Designing a minibinder against an archaeal DUF3227 protein

A phenylalanine at the end of a helix, just ahead of a glycine turn, marks this largely hydrophobic site on the DUF3227 domain-containing protein from Candidatus Bathyarchaeota archaeon. The starting binder, 66 residues long, met the site with two helices and the loop between them. All structures here were modelled, and every gain, loss or tie is a computed estimate rather than a measurement.

Target sequence: MGLVRMACGEDKEIIEVFRNVFRRVISSCLGGSVVEAVLFLLRERLRRDPFEVLWDDPKAFYSEMFRVFGDGAKVLVSVLVVGINNKYGLREDPSRLLEVMRSGQGSPDYVRSFMRRVAEVAGGE

Starting binder: NQKIESLLPIIIPYFKKFDKLSKFDLKKNGGDREKRDKYLESLKRFFREAGELWNKLDDDDDDDDQ

Folding the sequences together gives this model.
């Protein structure tokens, strides 16, 4: 079982499932208009799929959320994580995730692990 | 111990009230740039205010919110 790099296709599947989870959870918690507006604003600023940016560079993702929403960015992330925990039975610490995203400490690996865990439980078999 | 889970029940109804009162459908009204931009600015402001409330509830600096 040599070193297996995650294939580009597997990464895209994780990203796609996570995007759908984001839409479902934020829509349920905050409202359908809110989730669509958030995604519109993020796509405008990032000029890319926001969830590809989250996968590649969580600090850049969070920095743009902060520029748009100020400290409301941490509210949004916290709602997302708690909502995911409640819906799918995960135990992610919102404070830990926020610190990793804000500081860049731990690089993308921690955030990718979280996204992967979410994709595993939400993507289904 | 004040955790994020204790703050969210305070904040989430506030967002749901905003969503209900705004009565804006971005898909339906996105072609009206003026209405869209007004909604987006209101949403940005609302998120910023939610963050300030969060800081006040989580933090010793309640004076800074006055």
């Amino acid at each position: 079982m040599g070193l297996v790099r995650m294939a580009c296709g597997e990464d895209k599947e994780i990203i796609e499932v996570f995007r759908n989870v984001f839409r479902r959870v934020i829509s349920s918690c905050l409202g359908g208009s809110v989730v669509e507006a958030v995604l519109f604003l993020l796509r405008e600023r990032l000029r890319r799929d926001p969830f590809e940016v989250l996968w590649d560079d969580p600090k850049a993702f969070y920095s743009e959320m902060f520029r748009v929403f100020g400290d409301g960015a941490k509210v949004l992330v916290s709602v997302l994580v708690v909502g995911i925990n409640n819906k799918y039975g995960l135990r992610e610490d919102p404070s830990r995730l926020l610190e990793v995203m804000r500081s860049g400490q731990g690089s993308p690996d921690y955030v990718r692990s979280f996204m992967r865990r979410v994709a595993e439980v939400a993507g289904g078999e | 111990n004040q955790k994020i889970e204790s703050l969210l029940p305070i904040i989430i109804p506030y967002f749901k009230k905003f969503d209900k009162l705004s009565k804006f459908d971005l898909k339906k009204n996105g072609g009206d740039r003026e209405k869209r931009d007004k909604y987006l600015e209101s949403l940005k402001r609302f998120f910023r205010e939610a963050g300030e409330l969060w800081n006040k509830l989580d933090d010793d600096d309640d004076d800074d919110d006055q």

Each trial was built on and compared with the reference, the best design up to that point. Mutations are always in the binder, and target residues are labelled as such.

Trial 1 made I11L/Y39Q/K44R. I11 had grazed target V75, Y39 lay against target A37, and K44 against target L41 and V68. The set was predicted to be harmless and was not kept. Q39 lost its contact, while R44 held the lysine's partners and added a hydrogen bond to the target V68 backbone. These changes may have been minor or may have cancelled.

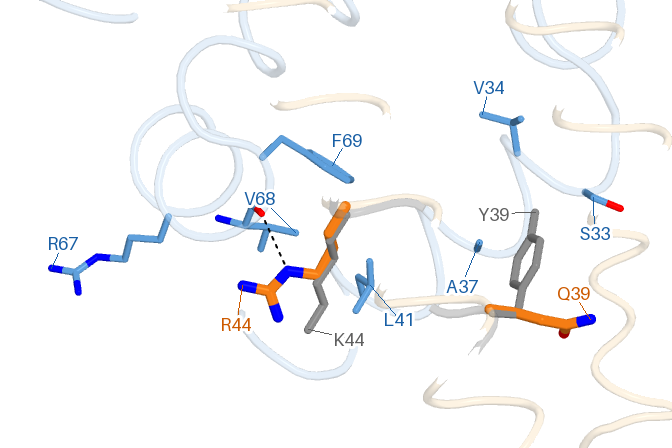
K44R and Y39Q near target A37, L41 and V68, with old side chains gray, new ones orange and target residues blue. Only one of the repeated predictions is pictured each time, with dashes for its possible hydrogen bonds; the discussion ignores those that don't recur across predictions.

Trial 2 tried L26F/L43A/N55R. L26 had touched target E36, L43 rested on target V34 and A37, and N55 hydrogen-bonded to target D71 and K74. The design scored level with the reference, which stayed. F26 spread over target S33, E36 and A37, and R55 formed a salt bridge with target D71, perhaps offsetting the packing that the small A43 gave up.

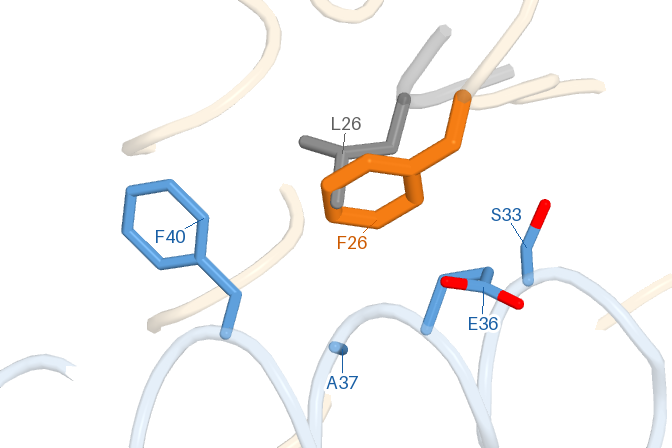
L26F beside target S33, E36, A37 and F40.

Trial 3 combined D19S/L40F. D19 had sat against target G31 and V34, and L40 against target A37, F40 and L41. Predicted binding was essentially unchanged, and neither mutation was kept. The serine made only glancing contact, but the phenylalanine retained all of the leucine's partners, suggesting room for a modest ring.

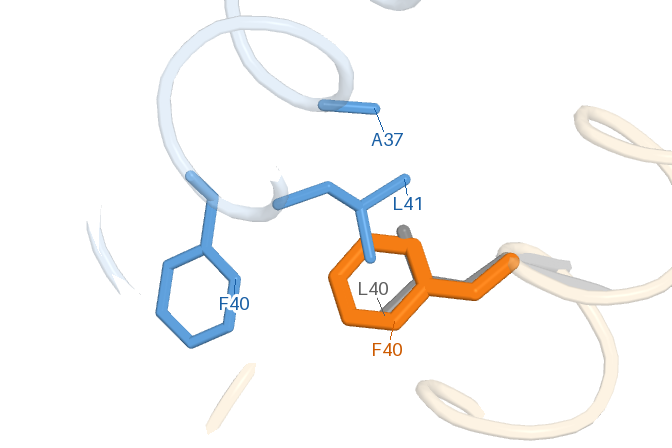
L40F with target A37, F40 and L41.

Trial 4 made L8S/L40W, replacing the leucine on target S78, V79 and V82 and the one on target A37, F40 and L41. The calculation disfavored the pair. S8 had no lasting contact, W40 reached only target L41, and binder R36 and L43 each lost a partner. Serine was probably too small and polar for the valines, and tryptophan may have been too bulky for its place.

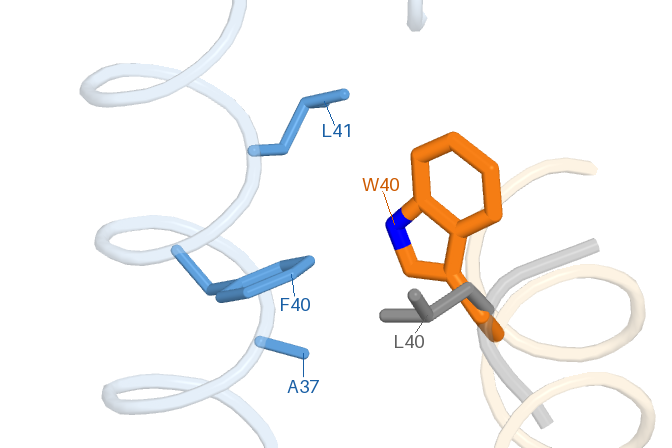
L40W with target A37, F40 and L41.

Trial 5 tested E5A/I11A/A50F at the margins, where E5 had brushed target V82, and I11 and A50 target V75. This was predicted to weaken binding. F50 settled on target V75, but both new alanines lost contact, and binder L43, F47 and W54 each shed a partner. The added ring may have crowded the second helix.

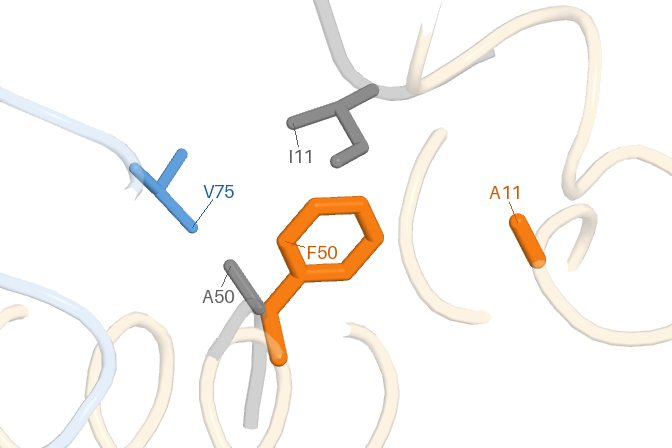
A50F and I11A around target V75.

Trial 6 introduced L21E/K28I, at positions with no steady target contact. It scored above the reference and replaced it. Neither new side chain engaged the target, although binder L26 gained contact with target F40. An indirect effect on the binder's loop is possible, but the contacts do not really explain the gain.

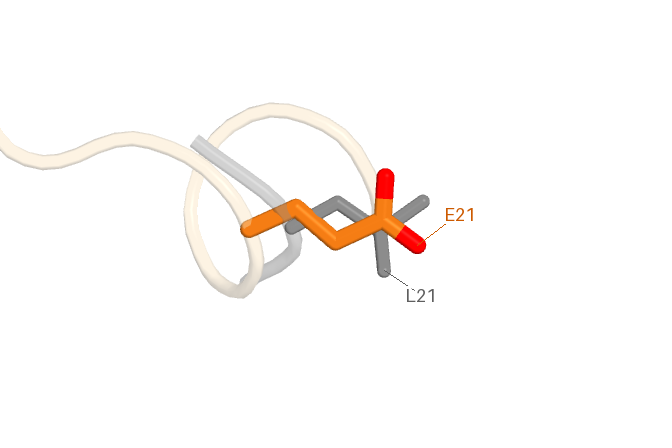
L21E, with no target residue close enough to be drawn.

Trial 7 paired F15Y/R48D. F15 had bridged target L30 and V75, while R48 lay on target F69 and hydrogen-bonded to the backbone of target R67 and V68. The mutations were predicted to be harmful. Y15 kept only target L30, and D48 lost the hydrogen bonds and hardly reached target F69. Aspartate cannot donate to backbone carbonyls as arginine does, and a hydroxyl may suit the nonpolar patch poorly, so either could be responsible.

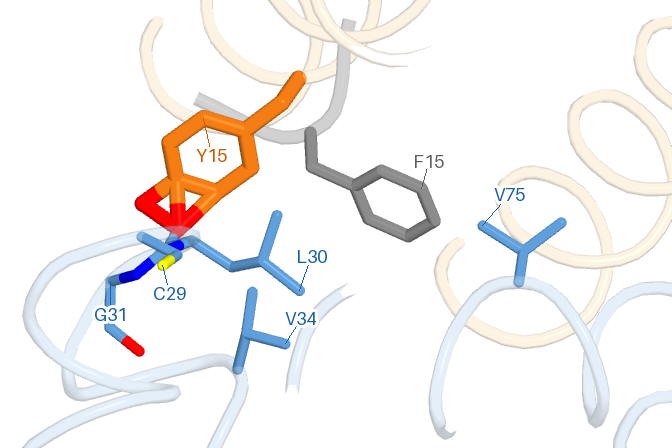
F15Y near target L30, V34 and V75.

Trial 8 made F47L/A50T. F47 had contacted target V34, V38, F69, G72 and L76, and A50 just reached target V75. The calculation was indifferent, so the reference stood. L47 gave up target V34 and V38, while T50 packed against target V75. The ring's full reach seemed dispensable, unless the threonine compensated.

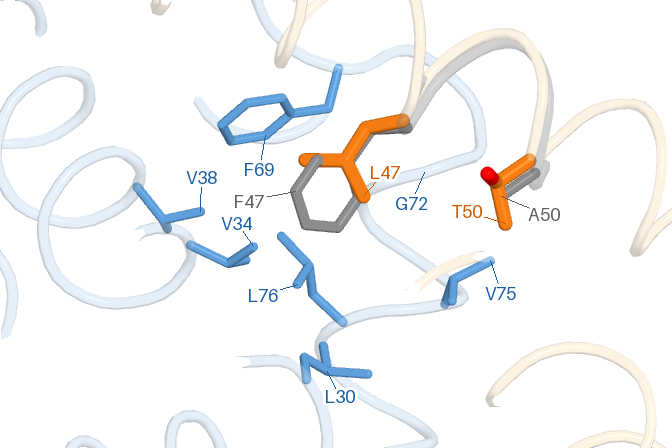
F47L and A50T among target V34, V38, F69, G72, V75 and L76.

Trial 9 tried D19F/F24L/K44F. In this reference D19 hydrogen-bonded to the backbone of target S33 and V34, F24 covered target S33, E36, A37 and F40, and K44 lay on target L41 and V68. Binding was predicted to weaken sharply. F19 made no hydrogen bonds and L24 scarcely met the target, although F44 added target F69. Aspartate suits the exposed backbone amides at the start of a helix, and losing that pairing together with the loop's aromatic cover probably did the damage.

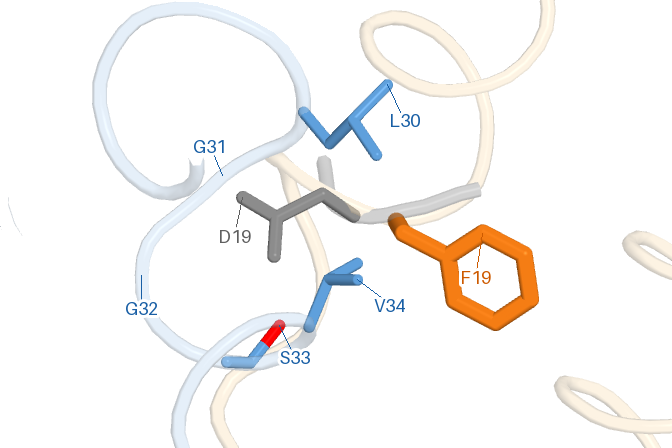
D19F beside target G31, G32, S33 and V34.

Trial 10 changed the binder's ends with Q2E/Q66D, where neither glutamine had a steady contact. The pair was predicted to be harmless and was left behind. The new acids also stayed clear of the target, which likely explains the tie.

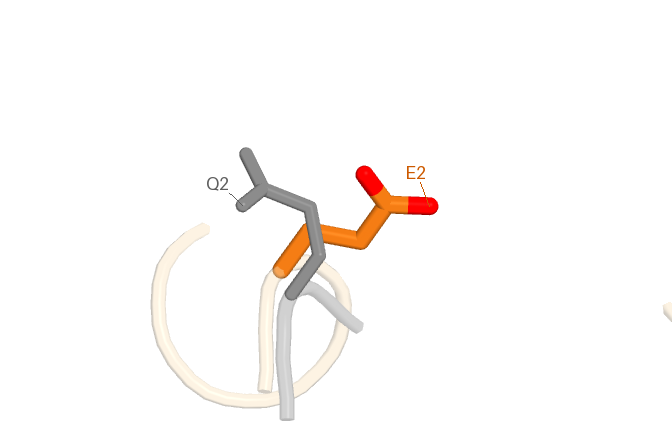
Q2E, with no target residue near enough to be shown.

Trial 11 made F47M/W54L. F47 had occupied the patch between target V34, V38, F69, G72 and L76, and W54 lay on target K74, V75 and S78. The calculation favored the pair, and it became the reference. M47 held only target F69 and G72, L54 kept target K74 and V75, and binder N55 gained packing on target D71. Smaller side chains may have let the helix seat more comfortably, though neither was tested alone.

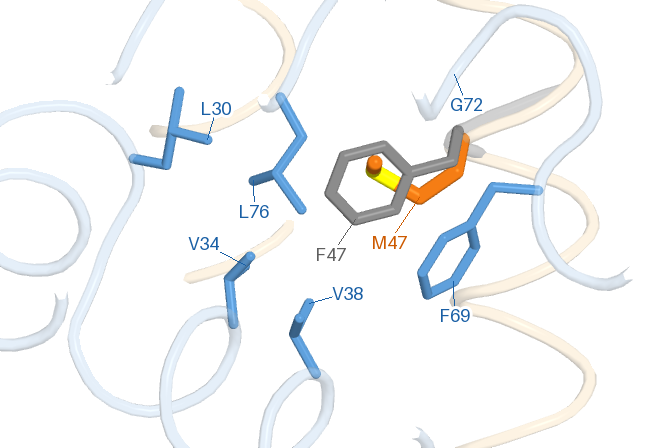
F47M among target V34, V38, F69, G72 and L76.

Trial 12 tested K20F/N55S. K20 had no steady partner, whereas N55 packed on target D71 and hydrogen-bonded to both it and target K74. The design scored below the reference. F20 found no partner, S55 kept only the bond to target D71, and binder F24 slipped off target F40. Serine may have been too short to serve this charged pair.

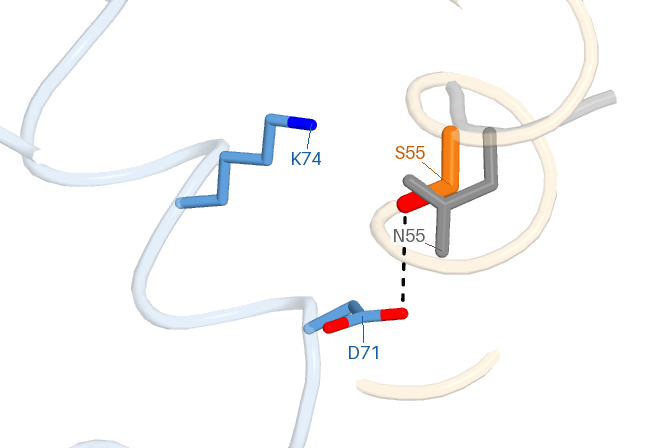
N55S facing target D71 and K74.

Trial 13 combined D19S/L26P. D19 had bonded to the backbone of target S33 and V34, and L26 rested on target F40. Weaker binding was predicted. S19 bonded to the target L30 backbone instead, and P26 merely brushed target E36. D19S had been tolerated in trial 3, so the cost may have come from proline constraining the loop, or from aspartate bonds that the earlier reference lacked.

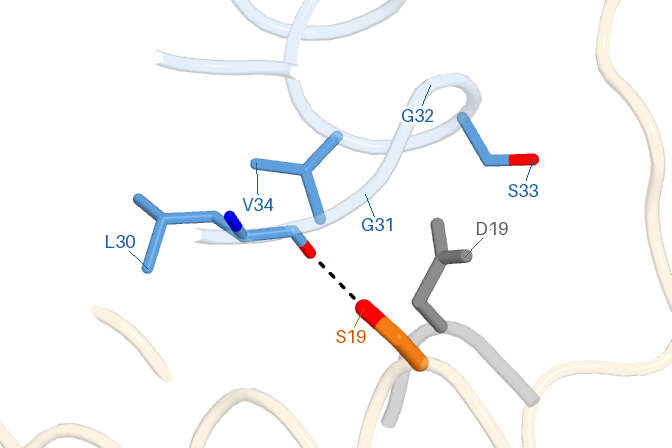
D19S beside target L30, G31, S33 and V34.

Trial 14 made S22K/K44I/D58M. S22 had grazed target S33, K44 lay on target L41 and V68, and D58 grazed target K74. The set was predicted to be helpful and became the reference. K22 still only grazed and M58 had no steady contact, but I44 packed on target F69 as well as L41 and V68. A nonpolar side chain plausibly suits this hydrophobic cluster. Credit remains shared, however, and phenylalanine had reached the same residues in the disfavored trial 9.

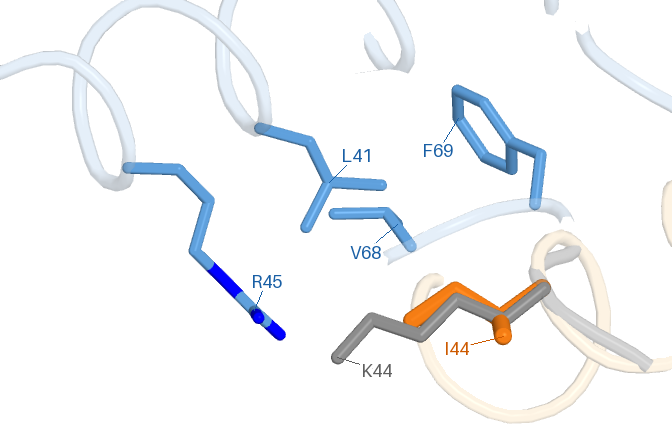
K44I with target L41, V68 and F69.

Trial 15 tried K20F/M47L/N55S. K20 had been free of the target, M47 touched target F69 and G72, and N55 bonded to target D71 and K74. The calculation disfavored it. L47 added target L76, but S55 again lost the bond to target K74, so the explanation offered for trial 12 could apply here too.

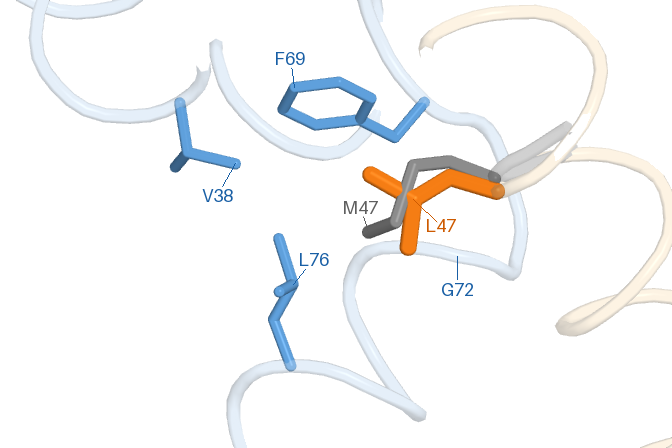
M47L near target V38, F69, G72 and L76.

Trial 16 paired Y39F/M47L. Y39 had rested on target A37, and M47 on target F69 and G72. This was predicted to be harmful. F39 added target S33 and L47 added target L76, yet binder D19 lost its bond to target V34, and binder F24 lost packing on target S33 and E36. The new contacts may have come at the expense of the loop's fit.

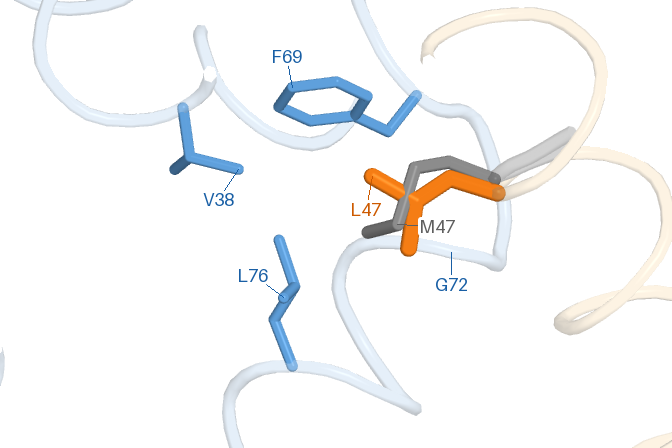
M47L with target F69, G72 and L76.

Trial 17 made K20F/A50T, where K20 had no steady contact and A50 skimmed target V75. It scored about the same as the reference and was not adopted. Contacts at both positions stayed as they were. The tie suggests that K20F was not the main burden in trials 12 and 15.

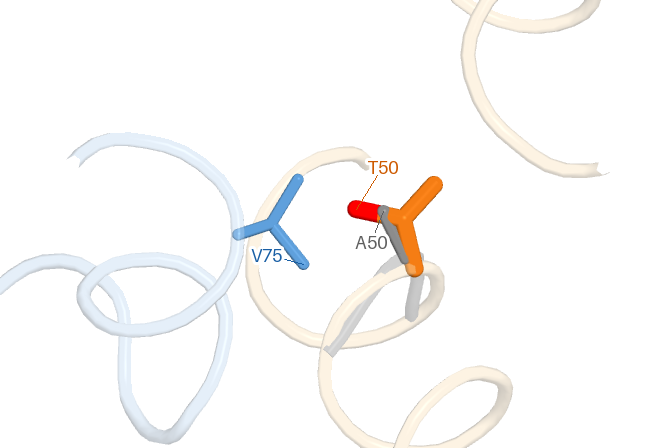
A50T next to target V75.

Trial 18 tested D19G/K20F. D19 had packed on target G31 and V34 and bonded to the backbone of target S33 and V34, while K20 had no partner. The pair was predicted to weaken binding. G19 only brushed target L30, binder K16 lost its bond to the target S28 backbone, and binder F24 left target E36 and F40. Given the previous tie, losing the aspartate was the likelier cause.

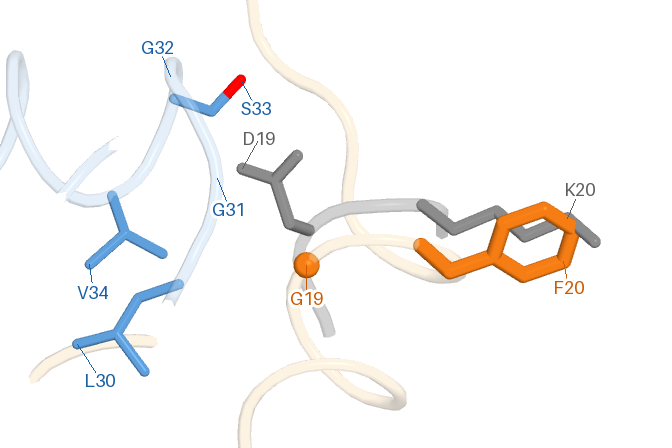
D19G and K20F near target L30, G31, S33 and V34.

The best design came from trial 14 and carried L21E/S22K/K28I/K44I/F47M/W54L/D58M. It scored far above the start, with a confidently predicted interface.

Final binder: NQKIESLLPIIIPYFKKFDKEKKFDLKINGGDREKRDKYLESLIRFMREAGELLNKLMDDDDDDDQ

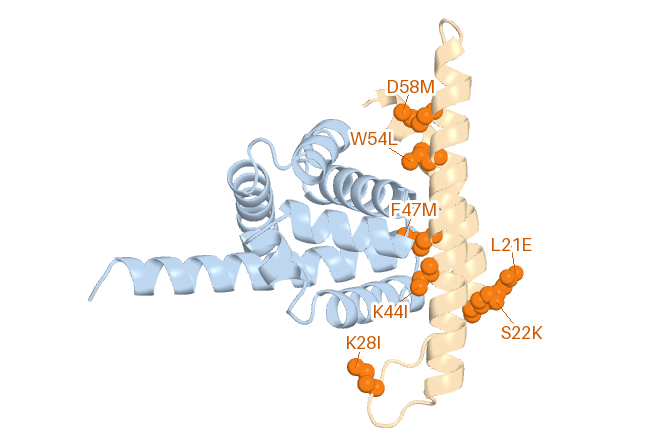
The whole final complex, with the target pale blue, the binder pale orange and side chains that differ from the start as orange spheres.

For this target, the predictions favor a hydrophobic face held by a few polar anchors, though every mutation was judged in combination. The face comprises binder L8 on target S78, V79 and V82, F15 on target L30 and V75, F24 over target S33 to F40, and leucine or phenylalanine at position 40 on target A37, F40 and L41. Medium-sized nonpolar residues were favored further along, with I44 and M47 around target F69, and L54 on target K74 and V75.

The anchors are binder D19 at the backbone of target S33 and V34, R48 at the backbone of target R67 and V68, and N55 at target D71 and K74, where arginine was also tolerated. The predictions argue against removing these anchors, shrinking binder L8 or F24, placing proline at position 26, or adding large rings such as W40 and F50. Leucine in place of M47 also appeared only in disfavored designs, despite touching more of the target.